Fitting an antibody Fv to a charged surface of an ArsR family regulator

The site on this ArsR family transcriptional regulator poses a problem of desolvation. It is rich in carboxylates, arginines and amides, with only scattered nonpolar side chains among them. An antibody Fv that covers it must replace the water around those polar groups with suitable partners while fitting closely against what hydrocarbon there is.

The target sequence is: MENKCNCPEELVEGYARKLKVCGHPLRLKMLCLIERQDCCVSELWQCLDQPQPVISQHLAVLKDKGIVDSATEGNKRIYRIVDPFVQNIIAGFDGILPEKSSQ

The starting Fv is: VH: EVQLVESGGGLVQPGGSLRLSCAASGFTLSYYYIHWVRQSPGKGLEWVARIKHSGSGERYADSVKGRFTISADTSKNTAYLQMNSLRAEDTAIYYCSREGRYGGRGLEYWGQGTLVTVSS VL: DIQMTQSPILLSASVGDRVTITCRASQDIHNFFAWYQQRTNGSPRLLIYSADNLASGVPSRFSGSRSGTDFTLTISSLQPEDIADYYCQQDLFTRSTFGAGTKVEIK

Structure prediction before any mutation:
Amino acid sequence: MENKCNCPEELVEGYARKLKVCGHPLRLKMLCLIERQDCCVSELWQCLDQPQPVISQHLAVLKDKGIVDSATEGNKRIYRIVDPFVQNIIAGFDGILPEKSSQ
Amino acid sequence: EVQLVESGGGLVQPGGSLRLSCAASGFTLSYYYIHWVRQSPGKGLEWVARIKHSGSGERYADSVKGRFTISADTSKNTAYLQMNSLRAEDTAIYYCSREGRYGGRGLEYWGQGTLVTVSS
Amino acid sequence: DIQMTQSPILLSASVGDRVTITCRASQDIHNFFAWYQQRTNGSPRLLIYSADNLASGVPSRFSGSRSGTDFTLTISSLQPEDIADYYCQQDLFTRSTFGAGTKVEIK
């Protein structure tokens, strides 16, 4: 039986919206850091050399779109990428940010 | 091939100390979360601690916080669990394990375990 | 901490039976969920990660599913080598928790 390529329009539109949200250079770097480490807001703004309010604004965008979720641990806020599509995309960018460990 | 080998288990009195080692081979330890998970005789699994990178990213279960310290030595590709103020309820087989390639994808590799017995 | 309520505690079934084990999380954990097998005198073995992905080398008779905070491990046709203890695990944030376990035996 012949296979066909099936790209449902509603799925493509949903993925495109998520790609657009992730397509900001700062948000993409933030997602890579969140995926590879236990992330809190203070660590992100230090690593990215950005003011904390700027990082917080971008995290709010990601959270509003359902891409990340957070919880408070002590006096820190910890983030995770919770969207499966974005999880897979970011896993493919594992080499974007420099590693501090020995290679 | 990826391997994890625990060592350092043994018999210790309550209040004593013991250091467990988890020697890793086939991968660079500092790129992955390394976990300690224990299992008391005839009981289920209990997560104990995790670390990523030497001296950073450590987290502990409430039952061991303040008494146990997880660490790593990247030059030896080895993780450690320093256990202080040991109690009878700390008696268990201690496993080290590594998360999957991309983190948060389950504990994919496990060592054989090392037995810690805390008894008077 | 996030509690993982696993059931049943003990499951007796015949070879060839369809077996289902469930685990309920006390809050939304998204797909940060795994299933493990532990045979007598063995180390735990990852079966399912991210709720429904089959780990490398695991037979296709094992499958996982998620409905909200309810997670299910299914063995489509129980084999003698599937006698083991099974554990669920959540790993959403910084402190992981396991379910209490399910012992599977052949009656």

All structures and binding outcomes here are computed predictions, and none comes from an assay. The prefixes H: and L: mark the binder's heavy and light chains, and target residues carry none. Numbering is sequential along each chain. Each mutant is built on, and compared with, the best design so far, called the template.

1. The binder bearing H:Tyr102→Gly + H:Arg105→Lys + L:Phe93→Asn is predicted to hold the target far less well than the template. In the template, H:Tyr102 rests on Ala91, H:Arg105 grazes the same helix, and L:Phe93 covers Asp69, Ser70, Ala71 and Arg80. The mutant cannot be placed reliably. Removing two aromatic contacts at once is a plausible cause.

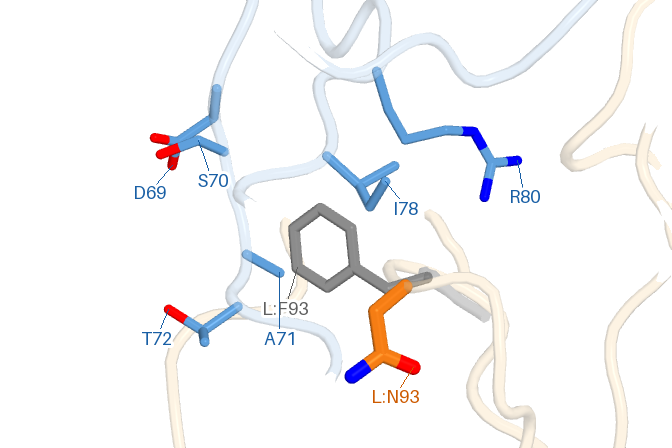
L:Phe93→Asn beside Asp69, Ala71 and Arg80, with the old side chain gray, the new one orange and target residues blue. In every panel, a dashed line is a polar contact in that particular model; a bond that most other predictions lack is treated as absent in the text.

2. For H:Tyr31→Gly + L:His30→Asn, the predicted binding outlook is strongly negative, and no dependable complex emerges. Glycine removes the ring that H:Tyr31 lays against Glu99. Asparagine can form hydrogen bonds, but may not reproduce the way L:His30 both bonds to Asp69 and touches Val82.

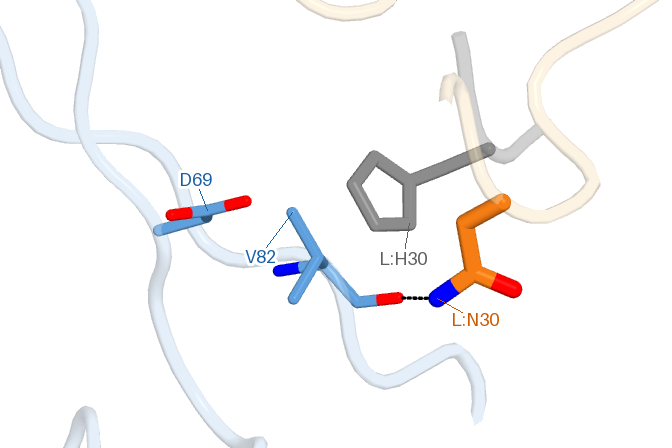
L:His30→Asn beside Asp69 and Val82.

3. Carrying H:Tyr31→Phe + L:Leu92→Gln + L:Thr94→Tyr, the modelled complex appears far less stable than the template's. Its geometry is uncertain, so only the old contacts offer clues. H:Tyr31 meets Glu99, the L:Leu92 backbone bonds to Arg80, and L:Thr94 hydrogen-bonds to Glu73 beside Ile78. Tyrosine holds its hydroxyl much farther out than threonine does and may not fit there.

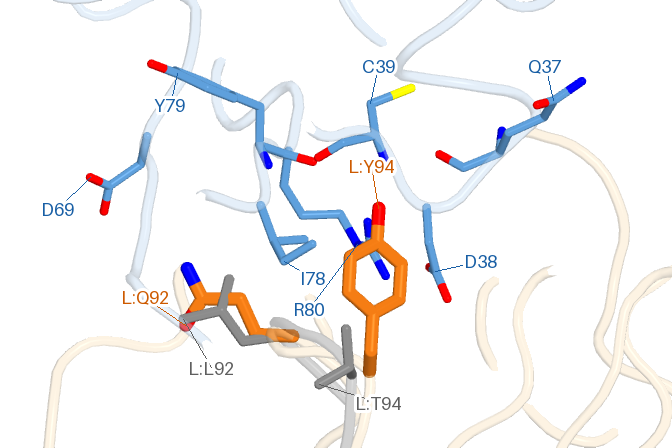
L:Thr94→Tyr + L:Leu92→Gln, laid onto the template's pose, near Gln37, Ile78 and Arg80.

4. If L:Leu92→Arg + L:Phe93→Trp goes ahead, the template is expected to remain much the better binder. The mutant finds no convincing orientation. Arginine adds positive charge at a position whose backbone bonds to Arg80, and tryptophan may be too bulky for the surface around Ala71.

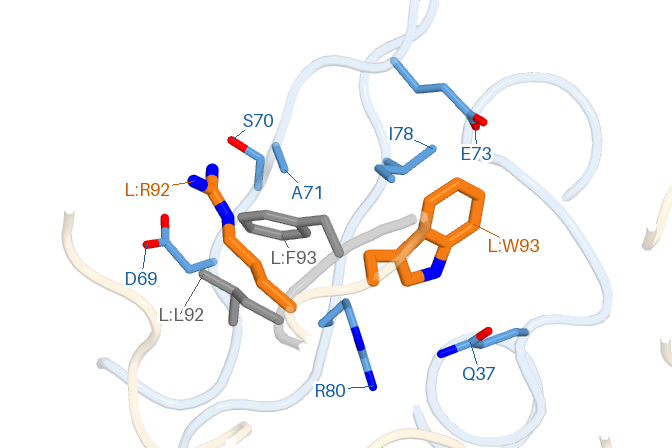
L:Phe93→Trp + L:Leu92→Arg near Asp69, Ala71, Glu73 and Arg80.

5. Modelling estimates that H:Tyr31→Asp + H:Arg105→Val + L:His30→Lys + L:Thr94→Val greatly diminishes binding. The new contacts cannot be assigned. Aspartate would bring a negative charge toward Glu99, valine lacks the hydroxyl that bonds to Glu73, and lysine replaces the ring that serves Asp69 and Val82. Any of these could contribute.

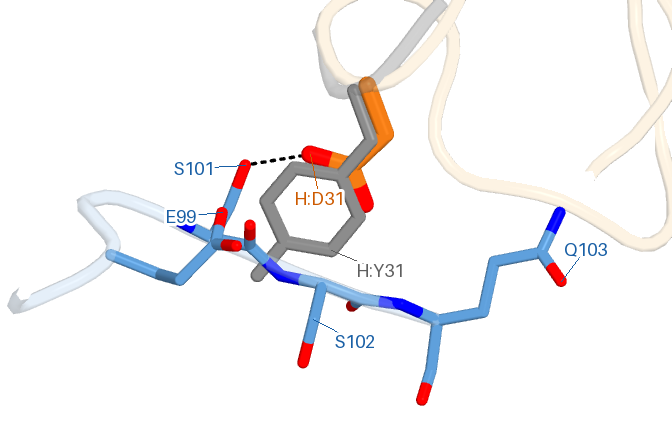
H:Tyr31→Asp near Glu99, Ser101 and Ser102.

6. Once H:Arg105→Tyr + L:Leu92→Phe is introduced, the Fv becomes a much weaker binder in prediction. H:Arg105 only skims Glu35, Gln87, Asn88 and Ala91, and L:Leu92 bonds to Arg80 through its backbone. These contacts do not explain so large a loss, and the mutant gives no trustworthy structure.

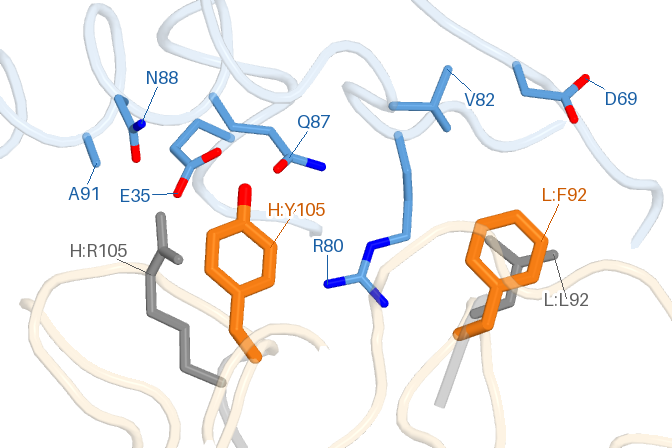
L:Leu92→Phe + H:Arg105→Tyr with Arg80, Gln87, Asn88 and Ala91.

7. The binder bearing H:Thr28→Ile + H:Tyr102→Asp + L:Thr94→Ile is predicted to adhere less well than the template. Neither residue at H:28 engages the target steadily. H:Asp102 gives up Ala91 and only brushes Glu35. L:Ile94 still touches Glu73 and Ile78 but loses the hydrogen bond, and the salt bridge from H:Arg59 to Glu73 also disappears. Depriving that carboxylate of partners is probably costly.

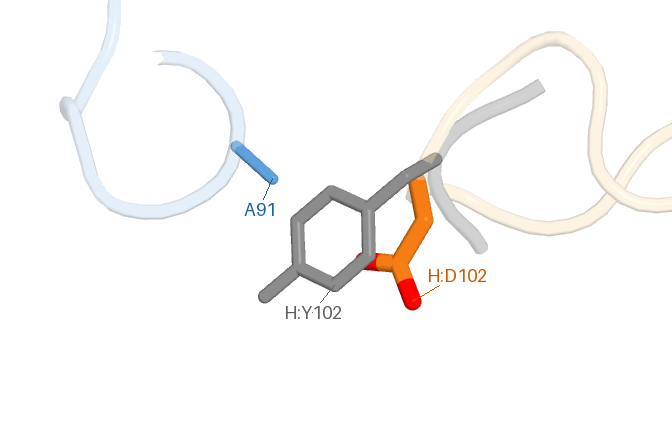
H:Tyr102→Asp beside Ala91.

8. For H:Tyr102→His + L:Phe93→Leu, the predicted binding outlook is positive, and this mutant becomes the template. H:His102 keeps the Ala91 contact, hydrogen-bonds to that residue's backbone and reaches Asp94. L:Leu93 exchanges the broad footprint of phenylalanine for contact with Glu73, which gains hydrogen bonds from the backbones of L:Thr94 and L:Arg95, although L:Phe32 leaves Val82. The smaller side chain may let the loop settle against Glu73, but either edit could account for the gain.

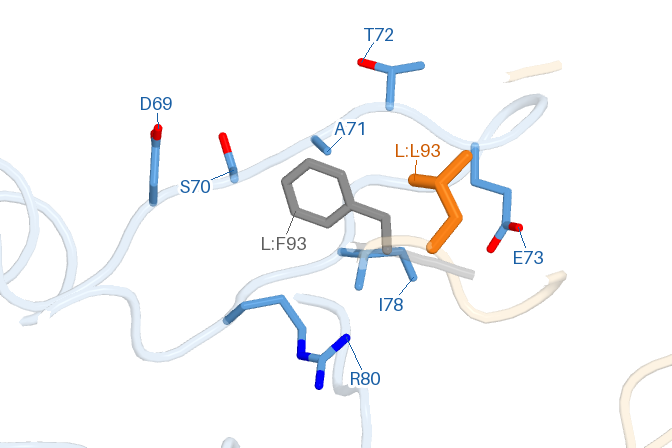
L:Phe93→Leu near Ala71, Glu73, Ile78 and Arg80.

9. Carrying H:Arg50→Leu + L:Leu92→Tyr, the modelled complex appears less stable than the template's. L:Tyr92 retains both the backbone bond and the contact with Arg80, while contact with Ala71 passes to L:Leu93. Position H:50 has no steady partner before or after. The Arg36 backbone now bonds to H:Tyr33 instead of H:Lys52, and L:Arg95 loses its bond to Glu73, so the penalty may be indirect.

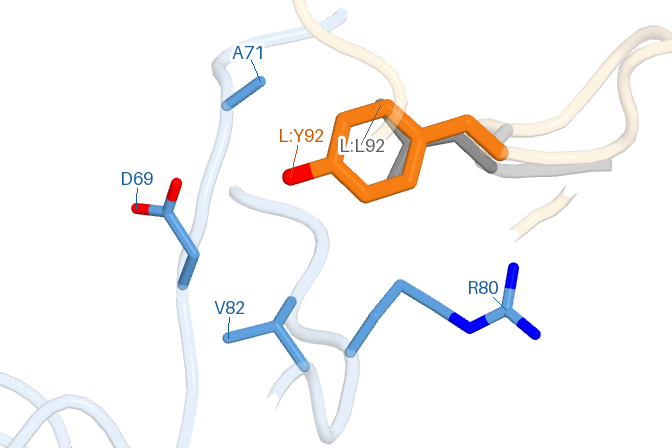
L:Leu92→Tyr near Asp69, Ala71 and Arg80.

10. If H:Gly57→Asn + H:Arg59→Val + L:Leu92→Phe goes ahead, the template is expected to be outperformed as a binder, and all three edits are carried forward. H:Arg59 lies near Lys76 in the template, so valine plausibly relieves a repulsion. H:Asn57 makes no lasting contact. L:Phe92 lies against Arg80 and preserves the backbone bond, while H:His102 leaves Asp94 and L:Asp28 approaches the like-charged Asp69. The same phenylalanine appears in mutant 6, which suggests that the accompanying edits or the template matter.

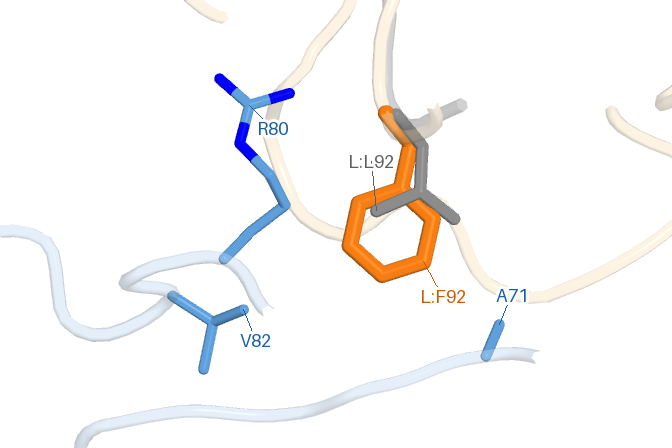
L:Leu92→Phe beside Ala71, Arg80 and Val82.

11. Modelling estimates that H:His53→Leu + H:Gly103→Arg + L:Phe92→Asp diminishes binding. H:Arg103 gains a salt bridge to Asp38 and a backbone bond to Glu35, but brings its charge close to Arg80. L:Asp92 keeps only the backbone bond to Arg80, and H:Leu53 loses faint contacts with Asp38 and Glu99. The Fv shifts, parting H:Lys52 from Asp38 and H:Tyr31 from Glu99. The new interactions apparently fail to repay those displaced.

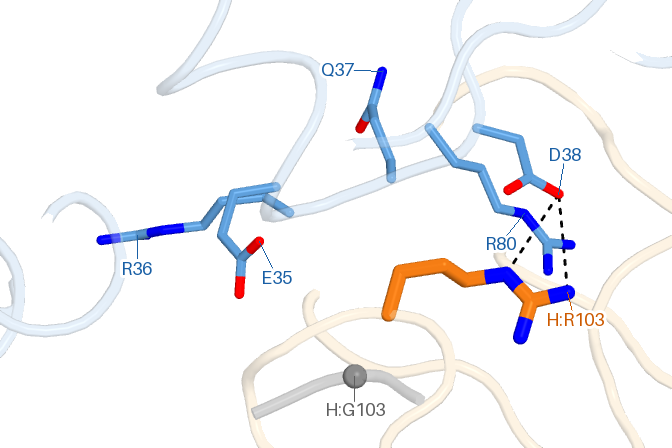
H:Gly103→Arg among Glu35, Gln37, Asp38 and Arg80.

12. Once H:Ser56→Trp + L:Thr94→Lys is introduced, the Fv is predicted to become a far weaker binder. Unlike serine, H:Trp56 engages Arg36, Gln37 and the stretch from Pro98 to Lys100. L:Lys94 abandons Glu73 and Ile78 for Ile34, Glu35, Gln37 and Asp38. The whole binder moves, and H:Tyr31, H:Tyr33 and H:Lys52 lose established contacts. The new contacts thus seem to belong to a poorer arrangement.

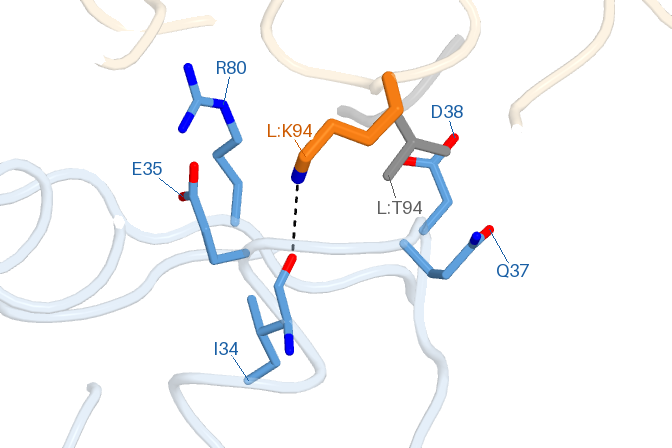
L:Thr94→Lys near Ile34, Glu35, Gln37 and Asp38, with the old binder laid onto the new pose.

13. The binder bearing H:Tyr33→Phe + H:Asn57→Asp + H:Gly103→Pro + L:Phe32→Tyr is predicted to hold the target better than the template, which it replaces. L:Tyr32 stays against Arg80 and Ile81 and adds a hydrogen bond to the Ile81 backbone. H:Pro103 fits against Arg36 and Gln37 and may stiffen its loop. H:Phe33 gives up a bond to the Gln37 backbone but spans Gln37 and Asp38, while H:Asp57 scarcely reaches Asp38. Elsewhere H:Arg50 bonds to Gln37, and H:Lys52 releases Arg36. No single edit can be credited.

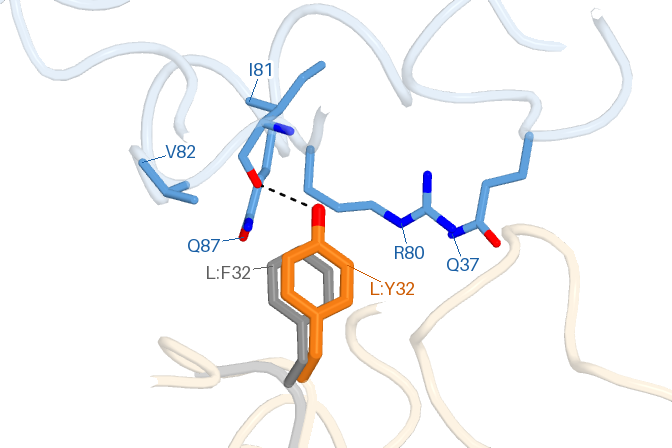
L:Phe32→Tyr beside Arg80, Ile81 and Val82.

14. For H:Phe33→Pro + H:His102→Phe + L:Leu93→Phe, the predicted binding outlook is negative. H:Pro33 loses Gln37 and Asp38. H:Phe102 still covers Ala91 and Asp94 but cannot make the hydrogen bond that histidine now offers Glu35. L:Phe93 retains Ala71 and Glu73 while losing Ile78 and a backbone bond to Arg80. Each edit removes something, so the cost may be shared.

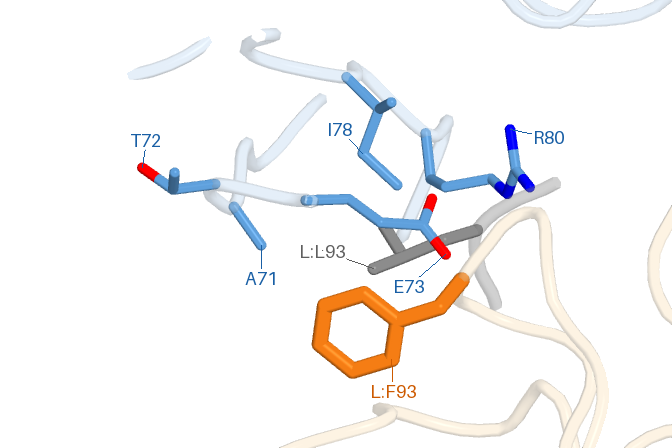
L:Leu93→Phe near Ala71, Glu73, Ile78 and Arg80.

15. Carrying H:Lys52→Glu + H:Ser54→Thr, the modelled complex appears less stable than the template's. The charge reversal trades a salt bridge with Asp38 for one with Lys100, and H:Phe33 and H:His53 also withdraw from Asp38. Since H:54 has no steady contact in either form, disruption around Asp38 is the likelier cause, though the edits are not tested separately.

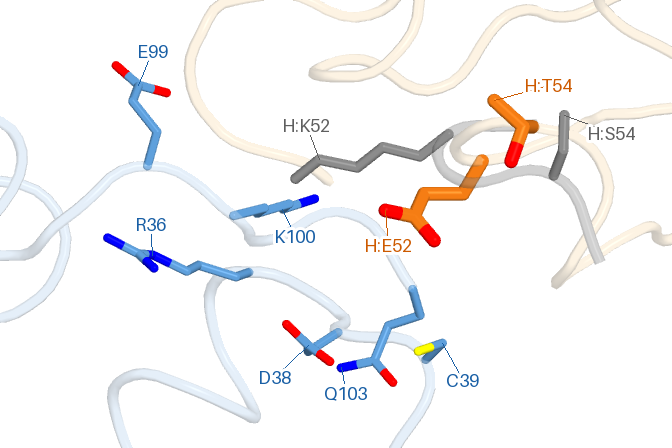
H:Lys52→Glu + H:Ser54→Thr near Asp38, Glu99 and Lys100.

The best design overall is mutant 13, which builds on mutants 8 and 10 and is predicted to bind far better than the starting Fv, with a confidently modelled interface. Its sequence is: VH: EVQLVESGGGLVQPGGSLRLSCAASGFTLSYYFIHWVRQSPGKGLEWVARIKHSGSDEVYADSVKGRFTISADTSKNTAYLQMNSLRAEDTAIYYCSREGRHPGRGLEYWGQGTLVTVSS VL: DIQMTQSPILLSASVGDRVTITCRASQDIHNYFAWYQQRTNGSPRLLIYSADNLASGVPSRFSGSRSGTDFTLTISSLQPEDIADYYCQQDFLTRSTFGAGTKVEIK

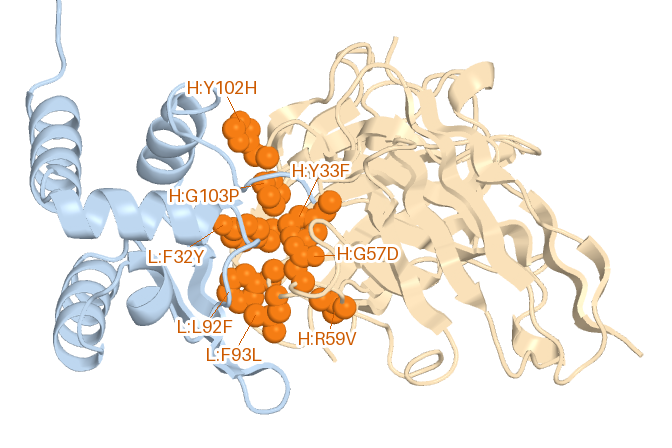
The final complex, with the target pale blue, the binder pale orange and side chains that differ from the start as orange spheres.

In the light chain, the predictions favor close hydrogen bonding along the target's strands. This means histidine at L:30 for Asp69, tyrosine at L:32 for Arg80 and the Ile81 backbone, and the short hydroxyl side chain of L:Thr94 for Glu73. Nonpolar L:Phe92 and the moderately sized L:Leu93 cover the strands while their backbones bond to Arg80.

In the heavy chain, they favor aromatic rings at H:31 against Glu99 and at H:33 against Gln37 and Asp38, with a positive charge at H:52 for Asp38. A hydrogen-bonding ring suits H:102 between Glu35 and Ala91, and a compact proline suits H:103. They disfavor adding arginine near Arg80, reversing the charge facing Asp38, and introducing long side chains that displace the Fv. Every mutant replacing H:Tyr31, L:His30 or L:Thr94 is also predicted to bind less well. Because the edits always come in groups, these preferences for individual positions remain inferences.